Client: The target is a bacterial cytoplasmic protein: MDFEALVKHISTIQSTLQAQAAHAVNLALTARNWLMGCYIVEFEQNGEDRAAYGEQLLKKLEQRLNVKGLNERRFREFRRLYLVYPQLKEPIALYLTSQIRHTLSAEFTDPIRRLLTAKSDNEIRRSPTAESTQHIQSTQNKWITPPEKLFNRLSSTHLNVISPIDNPIKRAFYEMEAIRGCWSVKELERQINSLYYERSGLSQNKETLSALVQRQAMQLQPKDIINTPVTLEFLGLNDRTLVTENDLEQSILDNLQHFLLEMGHGFCFEARQKRILIDGDYFFADLVFYHRILKCHVIVELKIDKFRHEYASQLNLYLNYFKAEVMQPDDNPPVGILLCTEKGDTLVKYATAGLDPNIFVQKYMIELPTEEEIKKFISTANY

The starting minibinder is: SERRIRRRFQRLFRREIRRLRREYRRSGLSPRGYLQFIADALAAFVSRLIQYERVLEEYRRRRRR

Consultant: All structures and outcomes here are computed, with predicted complexes scored at their interface rather than measured.

Client: What does F9M+L56M+Y59A do? Binder F9 rests on target F377, L56 grazes N238, and Y59 lies against I378.

Consultant: It scores level with the starting design, which remains the baseline. M9 and A59 keep the same target partners, suggesting that neither contact needs an aromatic ring.

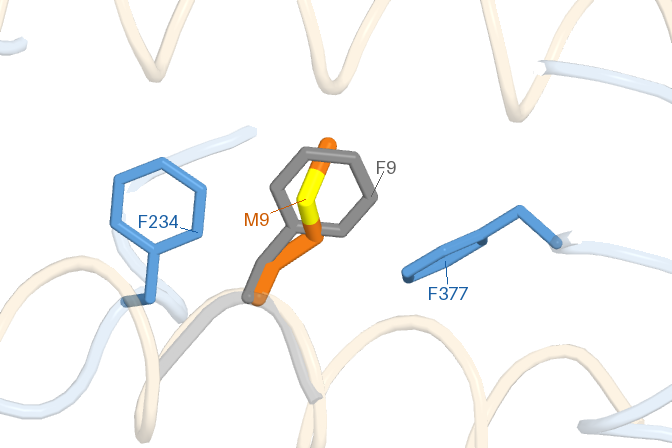
F9M near target F234 and F377, with old side chains gray, new ones orange and target residues blue. In every panel, a dashed line is a polar contact in that particular model; the text follows the consensus of the predictions, so the two can differ.

Client: And L42D+F45W+V55A? Binder L42 nestles among target L256, F259, L260, V300, I337 and L339. F45 meets N255, L256 and F259, and V55 meets F377.

Consultant: This variant scores far below the baseline and has no reliable pose. Burying charged aspartate in that oily pocket is probably costly, though the other mutations may contribute.

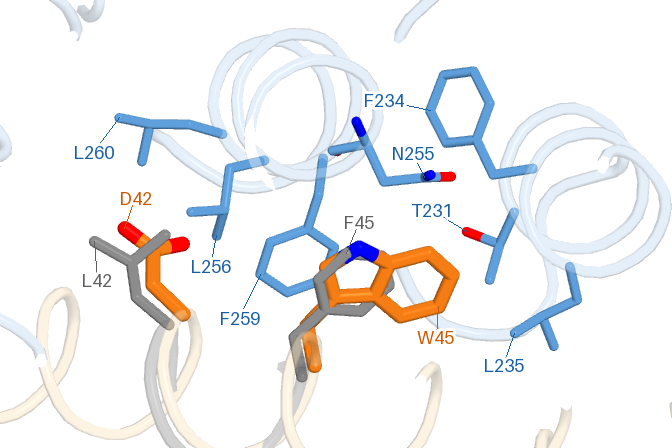
L42D+F45W overlaid on the baseline pose, near target L256, F259 and L260.

Client: What about F13Y+R32K+I38M? Binder F13 touches target F259, I38 touches F267, and R32 contacts F360 while hydrogen-bonding to P357's backbone.

Consultant: It is predicted to bind much worse. The binder shifts, Y13 and K32 only brush the target, and M38 trades F267 for M263. Loosening several anchors together may explain it.

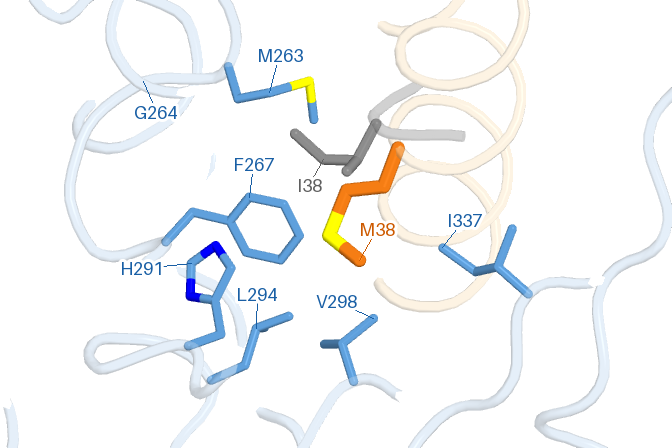
I38M near target M263 and F267.

Client: How does L35W+L42I+Y59M fare? Binder L35 contacts target L294, V335 and F360, L42 fills its pocket, and Y59 meets I378.

Consultant: It is superior by the score and becomes the baseline. W35 keeps leucine's partners and adds target F267, H291, C296 and V298, while I42 and M59 make less contact than their predecessors. Tryptophan filling a roomy, largely hydrophobic site is the likeliest benefit, but it isn't isolated.

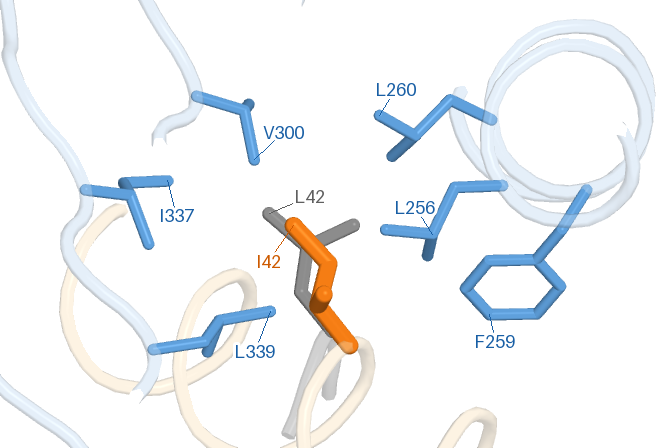
L42I among target L256, L260 and L339.

Client: Then R21Y+A43W+Q51I? Binder R21 touches target I226 and hydrogen-bonds to T228's backbone, A43 sits against Q362, and Q51 against P369.

Consultant: These are predicted to be harmful together. Y21 bonds to the target backbone at N227 and T228, W43 reaches K363 and Y364, and I51 keeps P369. However, binder Y34 loses a hydrogen bond to H291, and S47 leaves M365. The added bulk may disturb the fit.

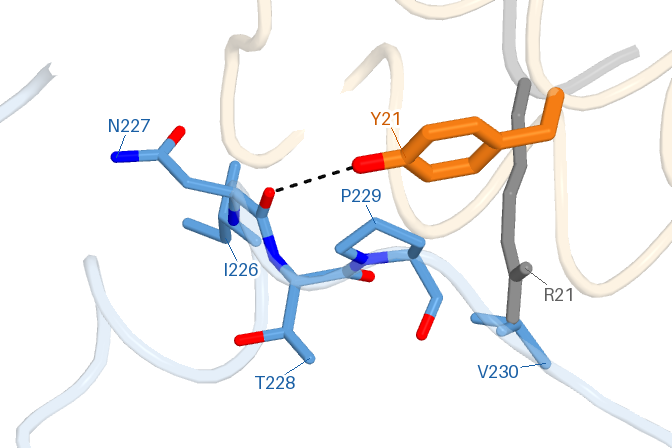
R21Y beside target N227, T228 and P229.

Client: What happens with R25P+E53L+R54F? Binder R25 hydrogen-bonds to target N227, E53 has no stable partner, and R54 lies on L368 and P369.

Consultant: The variant scores below the baseline. F54 adds target I366 and E367 and L53 skims S251, but the pose moves and the N227 bond disappears. Proline may also strain the first helix.

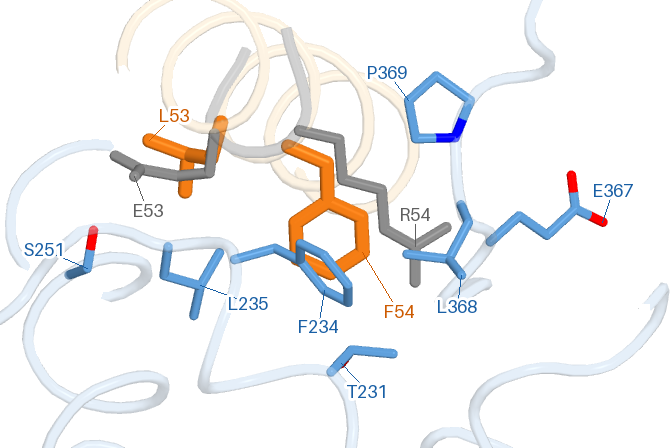
R54F+E53L near target S251, L368 and P369, with the old binder overlaid on the new pose.

Client: And F9L+R32V+I50A? Binder F9 touches target F377, R32 holds P357 and F360, and I50 contacts I252, Y364 and I366.

Consultant: It is far inferior by the score. L9 adds target F234, but V32 cannot make arginine's hydrogen bond, and A50 reaches only I366. Alanine probably leaves a hydrophobic hollow underfilled.

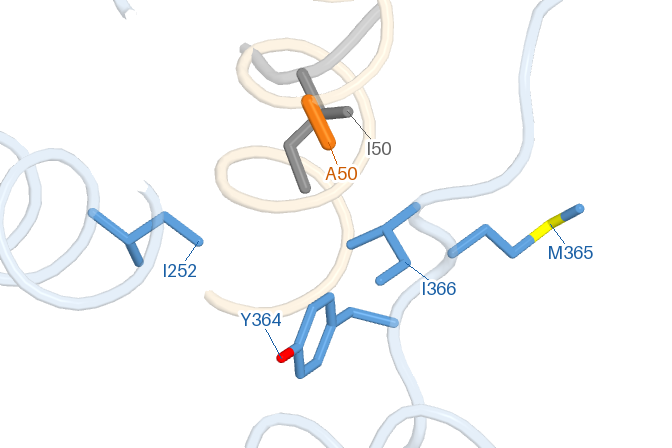
I50A beside target I252, Y364 and I366.

Client: What of A43V+F45W+E58D? Binder A43 meets target Q362, F45 lies across F234, N255, L256 and F259, and E58 touches I374.

Consultant: Predicted binding is much worse, with no dependable placement. Both variants containing F45W and both enlarging A43 score lower, so space may be tight there, although neither mutation appears alone.

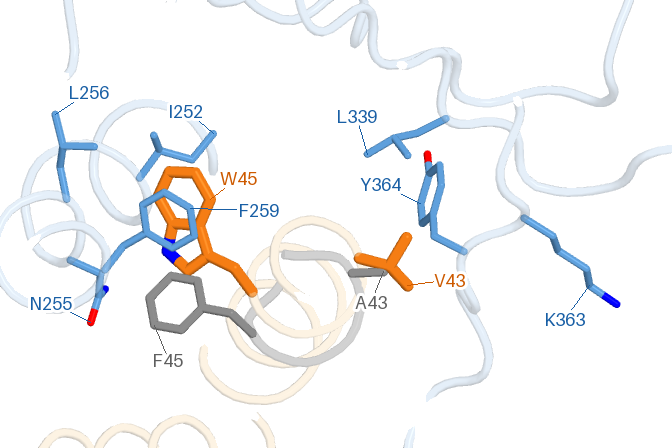
F45W+A43V near target L256, F259 and Y364.

Client: How about P31A+R62M+R63F? Binder R62 grazes target I374, K375 and I378, while P31 and R63 lack steady contacts.

Consultant: The set is predicted to be harmless but no help, so the baseline stands. None of the new side chains settles on the target, which probably explains it.

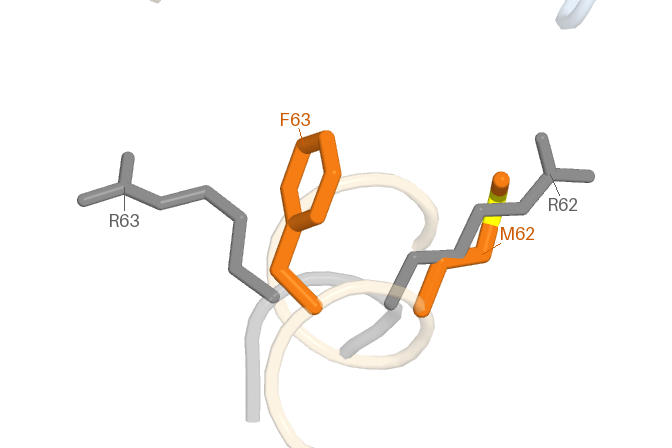
R62M+R63F, with the old binder overlaid on the new pose and no target residue close enough to draw.

Client: And R6F+F9E+I50S? Binder R6 brushes target L235, F9 rests on F377, and I50 sits among I252, Y364 and I366.

Consultant: That falls far below the baseline's score, and the pose is uncertain. Charged glutamate and polar serine replace two hydrophobic contacts, a plausible cause.

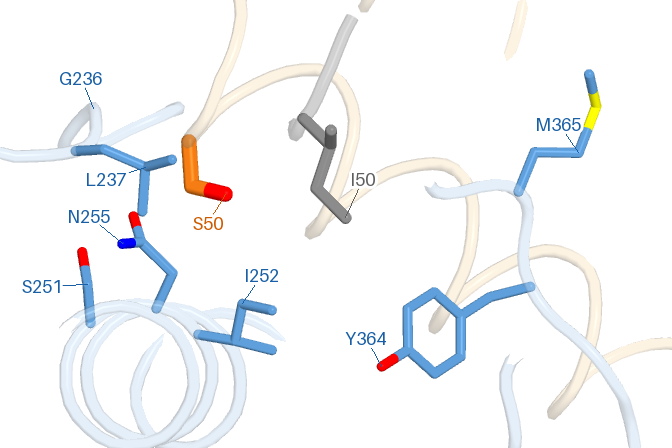
I50S overlaid on the baseline pose, near target I252 and Y364.

Client: What does F9V+A41E+E53D give? Binder F9 touches target F377, A41 lightly meets F259 and M263, and E53 has no regular partner.

Consultant: It is predicted to bind far worse, and no trustworthy pose emerges. Glutamate at 41 might force charge against nonpolar surface, and valine and aspartate both suit helices poorly.

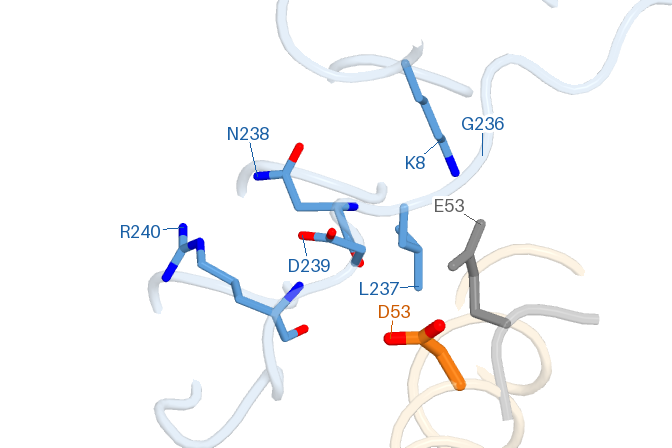
E53D overlaid on the baseline pose, near target L237, N238 and D239.

Client: What about R8Y+Q10E+I42L? Binder R8 contacts target F377 and T380, Q10 contacts F234, and I42 touches L256, L260 and L339.

Consultant: This scores above the baseline and replaces it. Y8 lies on target F377, E10 adds G236, and L42 regains F259, V300 and I337. Leucine, branching farther from the backbone, seems to fill the pocket more fully, though all three mutations may contribute.

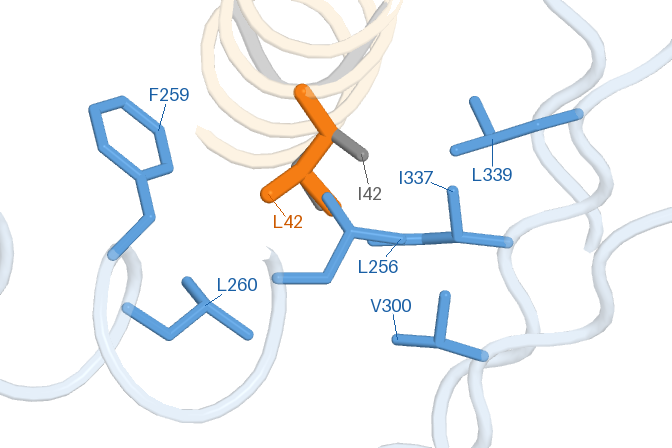
I42L among target F259, V300 and I337.

Client: And F13L+R25L+S30T? Binder F13 spans target F234 and F259, R25 now has no steady partner, and S30 grazes I226.

Consultant: The combination is predicted to be harmful. L13 keeps target F234 but loses F259, L25 only skims I226, and T30 makes no lasting contact. Leucine may be too small to bridge both rings.

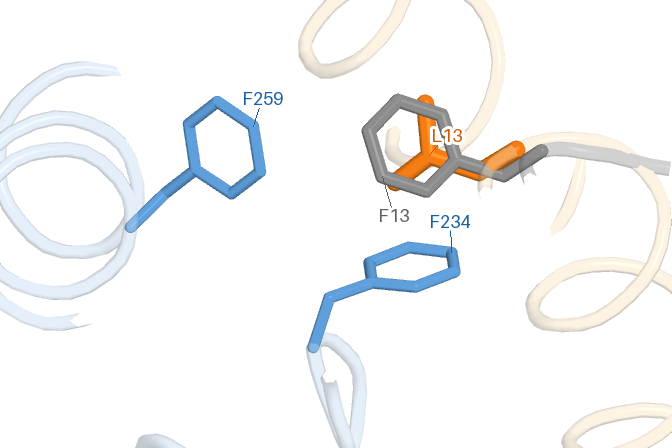
F13L beside target F234 and F259.

Client: How does Y8R+W35L+E53R compare? Binder Y8 touches target F377, and W35 contacts F267, L294, C296, V298, V335 and F360. E53 now meets T241 and L242, hydrogen-bonding to the latter's backbone.

Consultant: It is inferior by the score. The pose shifts, R8 bonds to target T380, and R53 to the backbone of L242 and E245. L35 gives up F267, C296 and V298, and the new bonds apparently don't compensate.

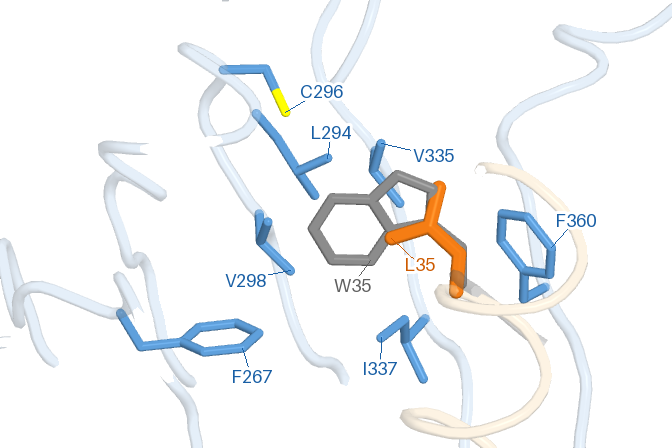
W35L near target F267, C296 and V298.

Client: And Y8R+E10Q+W35L? Binder Y8 and W35 have those same partners, and E10 lies against target F234 and G236.

Consultant: It scores below the baseline. R8 again bonds to target T380, Q10 switches to L232's backbone, and L35 loses the same three contacts. This supports tryptophan at 35, but both reversions also remove Y8, so their effects remain entangled.

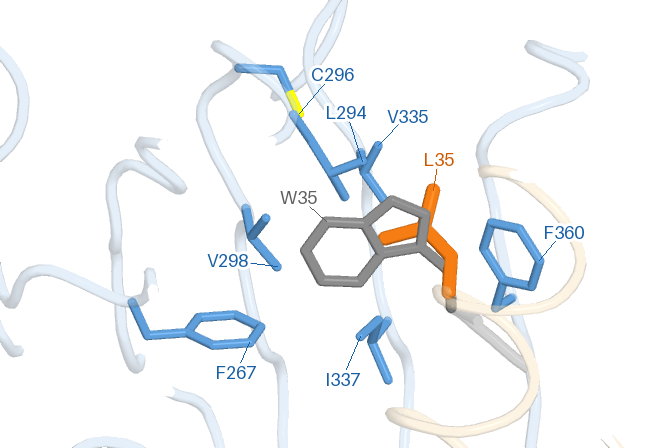
W35L near target L294, V335 and F360.

Client: Which design is best overall?

Consultant: The one carrying R8Y+Q10E+L35W+Y59M. It scores far above the start, with a confidently predicted interface: SERRIRRYFERLFRREIRRLRREYRRSGLSPRGYWQFIADALAAFVSRLIQYERVLEEMRRRRRR

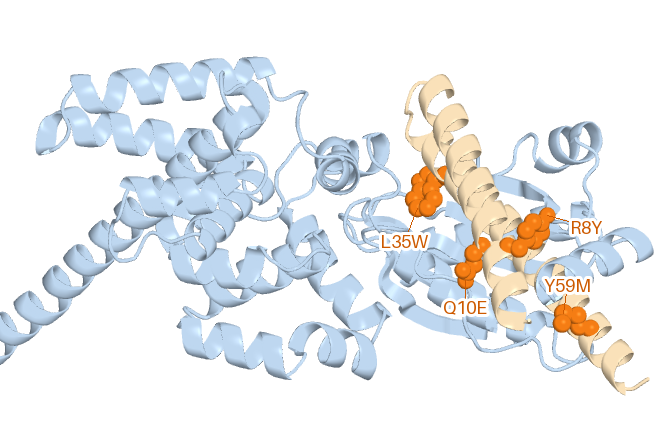
The final complex, with the target pale blue, the binder pale orange and side chains that differ from the start as orange spheres.

Client: So what does this target want?

Consultant: The predictions favor a hydrophobic face on the binder's second helix: tryptophan at 35 reaching target F267, C296 and V298, leucine at 42 in the L256 and I337 pocket, phenylalanine at 45 on F259, and isoleucine at 50 against I252 and Y364. They also favor keeping A43 small and R32 bonded to target P357.

On the first helix, they favor F13 bridging target F234 and F259, with Y8 and a sizeable nonpolar residue at 9 on F377. Binder positions 31, 56, 59, 62 and 63 look tolerant. They argue against charge at 9, 41 or 42, shrinking 35 or 50, enlarging 43 or 45, and proline at 25. Since mutations always come in groups, each preference is an inference.